# Mutational analysis of a minibinder against an Anoxybacillus YueH-like protein

Target, the YueH-like protein: MSKMKIRKTCIHQDSTQQNVYIYENKKEQYIVVAIPYLEWSMHVTYDDFTHIESRLQQSLANVLDEQYVRPLAMKLAQWMREM

Starting binder, 66 residues: QSIFAYLLNNGRGPRARRYRHAVIRMLDRIEERAVERLGPSADEEEIEADVSELIDDDEILAVLRA

Structure prediction before any mutation:
Amino acid sequence: MSKMKIRKTCIHQDSTQQNVYIYENKKEQYIVVAIPYLEWSMHVTYDDFTHIESRLQQSLANVLDEQYVRPLAMKLAQWMREM
Amino acid sequence: QSIFAYLLNNGRGPRARRYRHAVIRMLDRIEERAVERLGPSADEEEIEADVSELIDDDEILAVLRA
């Protein structure tokens, strides 16, 4: 059964909250996470969850300054696990 | 298929940017349609429930494959 969750978070220190969409397709066993503000998205399989924090950090580093990458990556990983 | 997942995750050119934009726009439009259907007063739980009913997995796969 597929589902989508919507979360909000500050990405920079300026307190503006941004939408985060988390789509799960349980039949095909993947998750897509997307952040429109950053024009960023990532497709992840369940096998990738072991290394998900580092994979998120590597991808987010392409669109965010270093100081903001790790806090966002940890938050995304927690939300993906809660699906 | 894994090729479009690779492009979505690791691609850097204009084609990869179009794929990411298309995925983001599709998800954003699903949320927009749910808000439009339920009205601006709907709470987040109502919107999430409606969004999950509006999701069409085949349509998402078609975007990812294009």

The site consists mostly of β-strands. Binder helix 2 lies across target M4, I6 and Y21 and reaches P36, E39 and W40. Helix 3 follows the target's N-terminal strand, helix 1 meets target H43, and helix 4 meets target S2 and Y23. All structures and outcomes here are computed, and none comes from a binding measurement.

Each round mutates the parent sequence, meaning the best design so far, and is compared with it. Residues belong to the binder unless labelled as the target's.

## The flanks of the interface

Round 1 makes R12->K in a loop, where the arginine only grazes target N62. The variant scores level with the parent sequence and is not kept. Lysine makes the same glancing contact, suggesting that either positive side chain serves at this peripheral position.

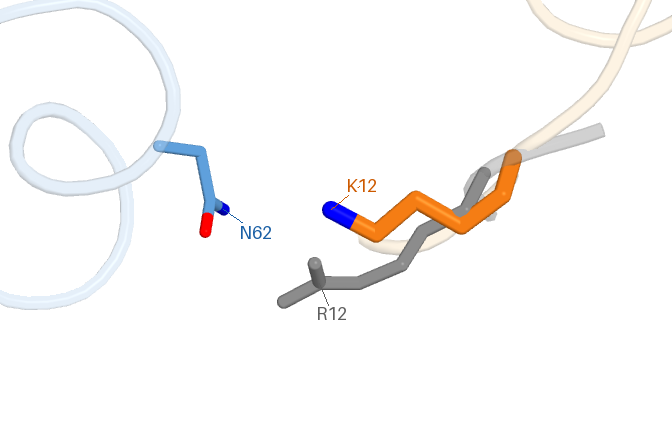
R12->K beside target N62, with the old side chain in gray, the new one in orange and target residues in blue. Each close-up shows one of several predicted models, with close polar atoms joined by dashes; a bond that most other predictions lack is treated as absent in the text.

Round 2 tests A5->M in helix 1, where alanine rests against target H43. The result is a tie, and alanine stays. Methionine reaches target Y30 as well as H43, but I55 loses touch with target K3, so the gain may be offset.

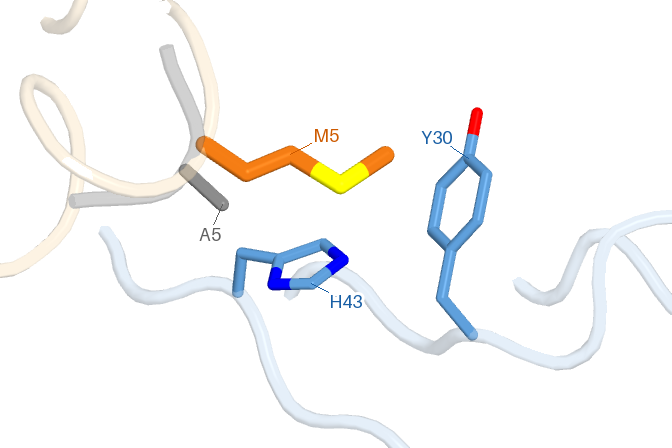
A5->M with target Y30 and H43.

Round 3 combines L8->T/D57->Y/L61->W. L8 lies against target H43, D57 hydrogen-bonds to target S2 and Y23, and L61 has no consistent partner. This variant scores below the parent sequence and is dropped. It cannot be placed reliably on the target. Losing the aspartate's hydrogen bonds or adding bulky rings could be responsible, but no single mutation can be blamed.

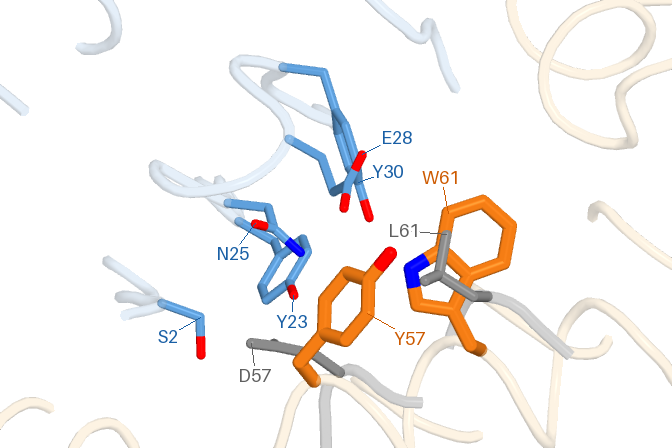
D57->Y/L61->W with target S2, Y23, N25, E28 and Y30.

## Across the target's strands

Round 4 trims side chains with R20->A/L27->A/V51->A. R20 brushes target E39 and S41, L27 contacts target M4 and Y21, and V51 also meets target M4. The variant scores about the same as the parent sequence, which stands. The binder shifts: A27 touches target I6 and Y21, A51 disengages, and N9 leaves target H43. New backbone hydrogen bonds, from N10 to target N62 and A16 to target S41, may compensate.

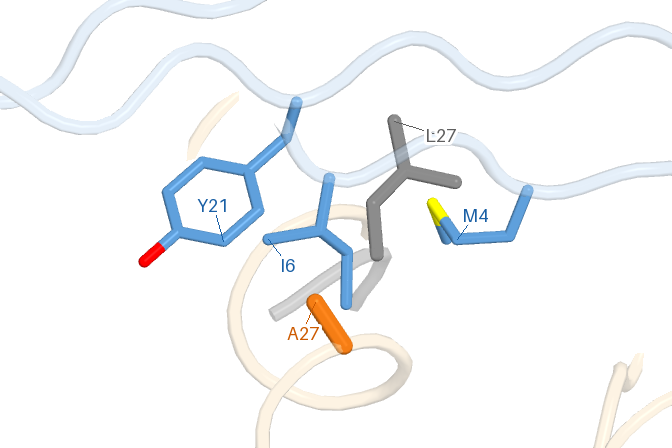
L27->A with target M4, I6 and Y21, the old binder superimposed on the new pose.

In round 5, V51->D puts a charge in place of the valine touching target M4. Scoring neither above nor below the parent sequence, it is set aside. Aspartate finds no lasting contact, and the binder moves, bringing R20 against target W40 and S41 while E48 loses its hydrogen bond to the target I6 backbone. Repositioning seems to absorb the change.

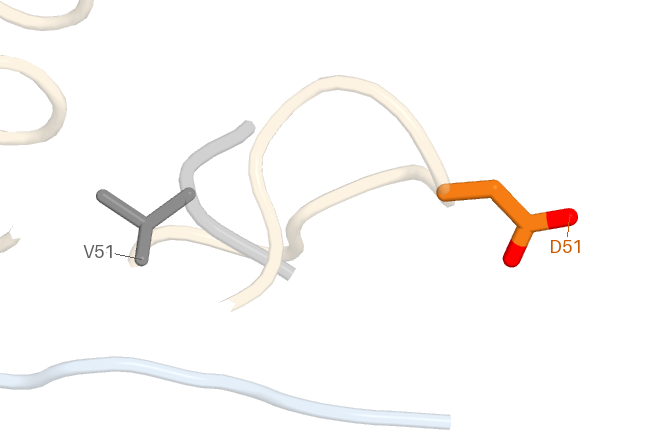
V51->D, with the old binder superimposed on the new pose.

Round 6 uses I60->A to shorten the helix 4 residue that leans on target Y23. The two designs score alike, and isoleucine remains. Alanine no longer reaches the ring, but a new hydrogen bond from the L8 backbone to target S41 may help make up the loss.

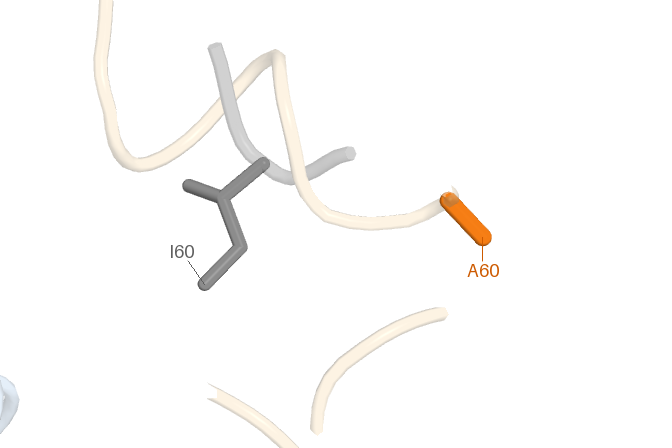
I60->A, with the old binder overlaid on the new pose.

Round 7 introduces I24->R in helix 2, where isoleucine sits against target P36, E39 and W40. It scores below the parent sequence and is discarded. No dependable binding arrangement emerges. Although target E39 offers an opposite charge, this spot probably suits a compact nonpolar side chain better than a long charged one.

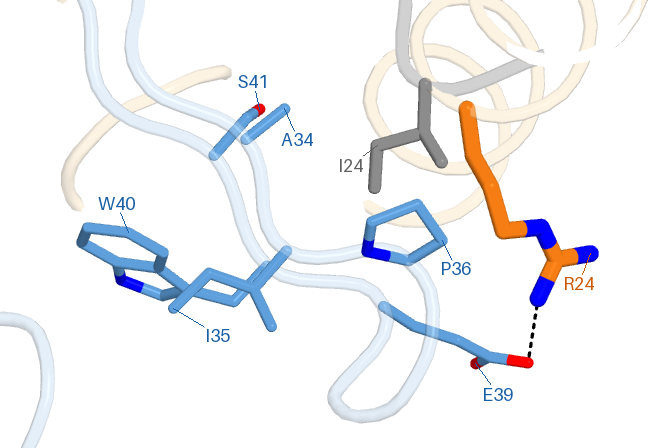
I24->R near target P36, E39, W40 and their neighbours.

Round 8 makes L27->F, enlarging the residue that contacts target M4 and Y21. The variant scores above the parent sequence and replaces it. Phenylalanine keeps both contacts and extends to target Y23, V32 and A34, so its broad ring likely covers this hydrophobic patch more fully than leucine. R20 also settles against target W40 and S41, and the L8 backbone hydrogen-bonds to target S41.

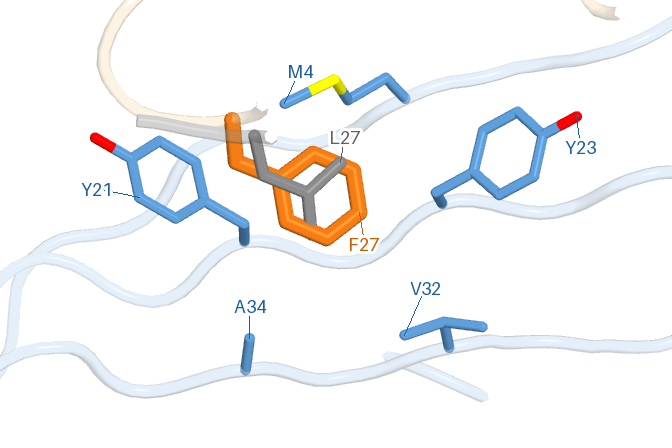
L27->F among target M4, Y21, Y23, V32 and A34.

## Around target Y23, Y30 and the E39 to H43 segment

With F27 in place, round 9 tests L61->E at a leucine that just skims target Y30. It scores on a par with the parent sequence and is not adopted. Glutamate lies against target Y30 and hydrogen-bonds to it, but F4 loses contact with target Y30 and H43, perhaps an even trade.

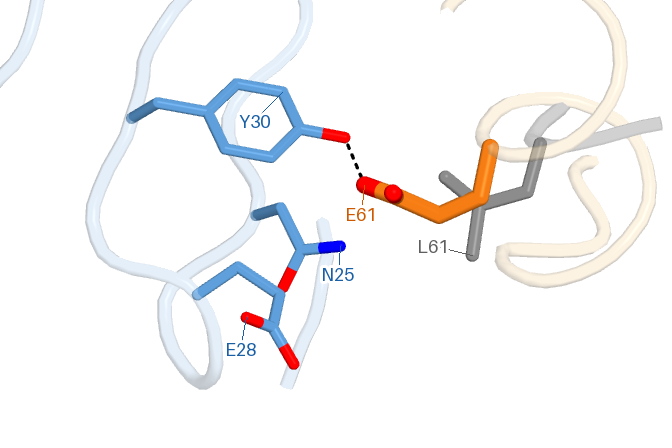
L61->E with target N25, E28 and Y30.

Round 10 reverses a charge with R20->D. The arginine lies along target E39, W40 and S41, hydrogen-bonding to the serine. The variant scores far below the parent sequence and is rejected. Aspartate holds no stable contact, and the binder sits differently on the target. Since alanine was tolerated here within round 4, repulsion from target E39 is a plausible cause.

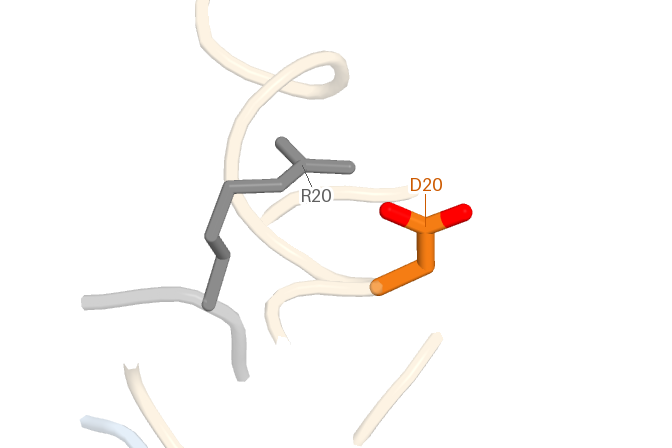
R20->D, with the old binder superimposed on the new pose.

Round 11 exchanges isomers with I60->L, at the contact with target Y23. Leucine scores below the parent sequence, so isoleucine stays. The tyrosine contact persists, D57 gains a hydrogen bond to target N25, and I30 loses target M4. These contacts do not clearly explain the decline, especially as alanine was tolerated in the starting design.

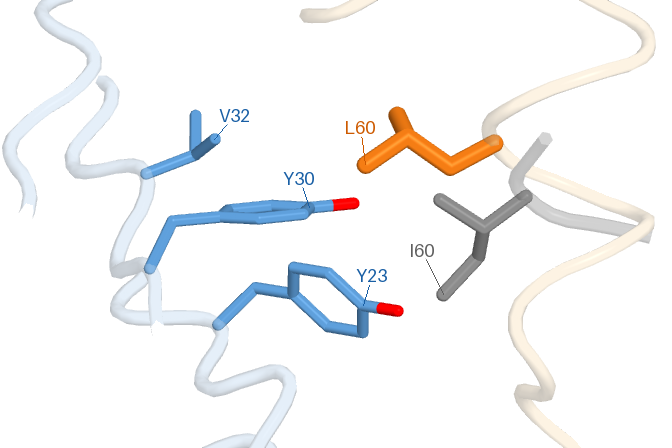
I60->L with target Y23, Y30 and V32.

In round 12, R20->M replaces the arginine spanning target E39, W40 and S41 with a long neutral chain. The score is essentially unchanged, and R20 is retained. Methionine still rests on target E39 and W40 but lacks the hydrogen bond to target S41. Positive charge thus appears dispensable, supporting the inference that aspartate's negative charge is the problem in round 10.

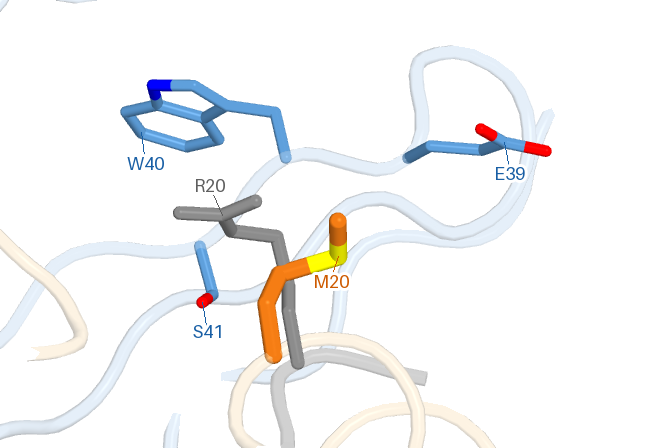
R20->M with target E39, W40 and S41.

Round 13 combines A5->T/L8->Y/V51->F. A5 and L8 touch target H43, L8 also meets target V32 and bonds through its backbone to target S41, and V51 contacts target M4. The combination scores far below the parent sequence and goes no further. T5 hydrogen-bonds to target H43 and Y8 to target S41, while F51 touches target M4 and Y23. However, F4, N9 and R20 lose packing against target Y30, H43 and S41, respectively. The added bulk may disturb the fit, though the mutations' effects cannot be separated.

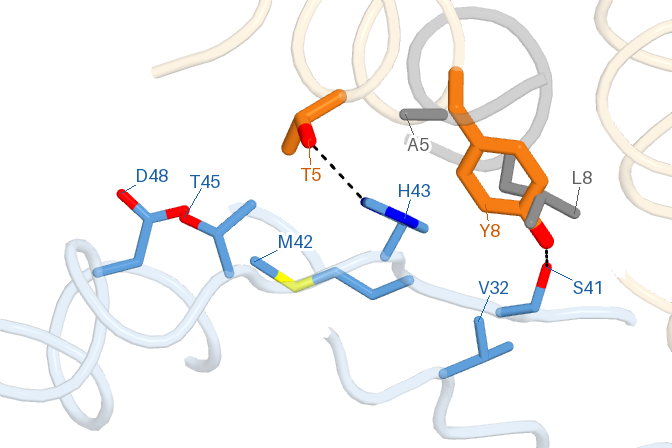
A5->T/L8->Y near target V32, S41, M42 and H43.

Round 14 applies I24->R to the F27 design, whose isoleucine contacts target P36 and E39. Again it scores below the parent sequence and is dropped. Arginine touches the same residues without forming a salt bridge, and R20 loses packing against target W40 and S41. Crowding or repulsion between arginines one helical turn apart may contribute.

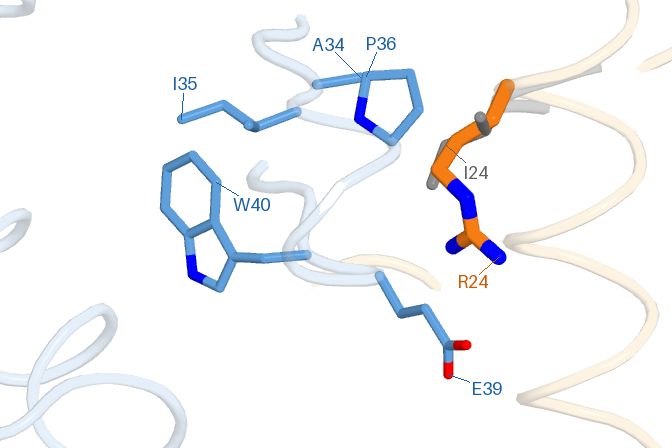
I24->R with target A34, I35, P36, E39 and W40.

Round 15 tries I60->M at the isoleucine beside target Y23. It ties with the parent sequence, which is kept. Methionine preserves the contact, while V51 gains target I6 and R20 loses target W40. With alanine and methionine tolerated but leucine disfavored, size alone cannot explain position 60.

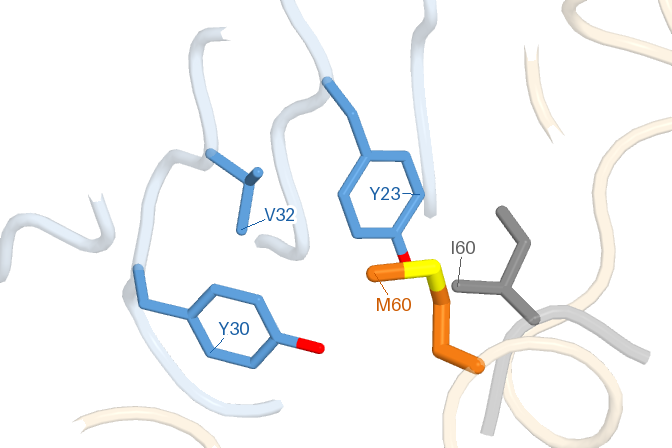
I60->M with target Y23, Y30 and V32.

## The target's N-terminal strand and the rim of the site

Round 16 makes S52->N in helix 3, where serine hydrogen-bonds to the backbone of target M4. The variant scores far above the parent sequence and takes its place. Asparagine bonds to the same backbone, I55 trades target M4 for target K3, and R65 forms a salt bridge with target E28. The longer amide may meet the strand with better geometry, although the contacts hardly account for so large a gain.

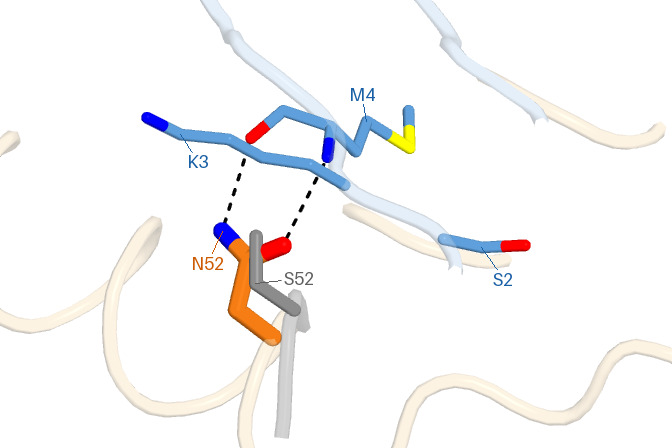
S52->N with target S2, K3 and M4.

Round 17 brings L61->E into the N52 design, where leucine lightly touches target E28 and Y30. This time it scores below the parent sequence, and leucine stays. Glutamate hydrogen-bonds to target N25 and Y30, but L8 loses target V32 and its backbone bond to target S41. Given the tie in round 9, any cost of placing an acid near target E28 seems to depend on the rest of the binder.

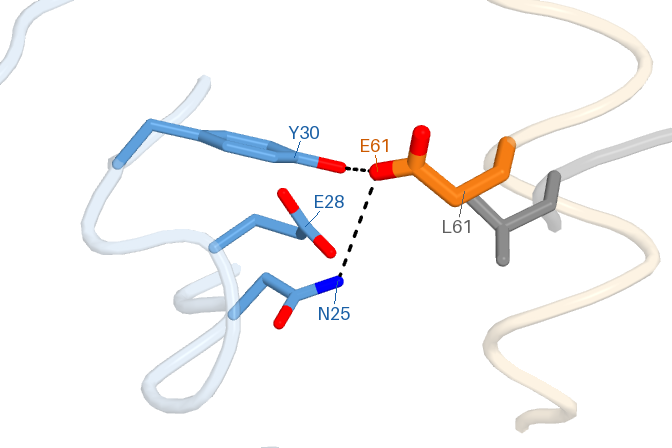
L61->E beside target N25, E28 and Y30.

Round 18 combines H21->R/E44->A/R65->H. H21 has no regular partner, E44 lies against target K8, and R65 pairs with target E28. Together the mutations score above the parent sequence and are carried forward. R21 forms a salt bridge with target E39, A44 makes no persistent contact, and H65 only grazes target Y30. The new ion pair plausibly outweighs the lost one, but no variant isolates it.

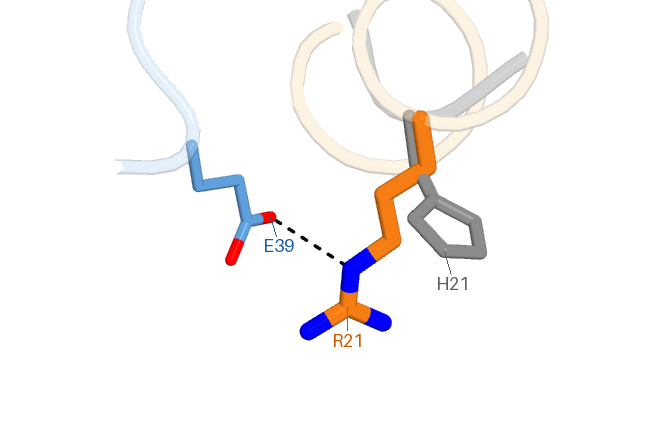
H21->R with target E39.

## The whole interface

The best design carries H21->R/L27->F/E44->A/S52->N/R65->H and scores far above the starting binder, with a confidently predicted interface.

Final binder: QSIFAYLLNNGRGPRARRYRRAVIRMFDRIEERAVERLGPSADAEEIEADVNELIDDDEILAVLHA

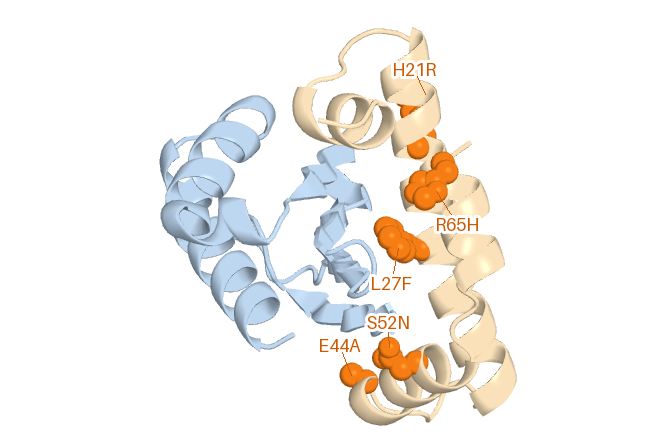
The final complex, with the target in pale blue, the binder in pale orange and side chains that differ from the start as orange spheres.

The predictions favor an aromatic ring at binder position 27, covering target M4, Y21, Y23, V32 and A34, and asparagine at 52, bonded to the target M4 backbone. Single mutations support both. Near target P36 and E39, they favor isoleucine over arginine at 24, accept arginine or methionine at 20, and, less certainly, favor arginine at 21.

In the model, L8 and N9 hold the target's S41 to H43 strand, D28 and E31 hydrogen-bond to target Y21, E48 pairs with target R7, and nonpolar I60 and L64 cover target Y23, although most of these positions are never varied alone.

The predictions disfavor aspartate at 20, arginine at 24, leucine at 60 and, alongside N52, glutamate at 61, as well as the combinations L8->T/D57->Y/L61->W and A5->T/L8->Y/V51->F. Extra contacts at a mutated position do not by themselves improve predicted binding, and should be weighed against what the rest of the interface loses.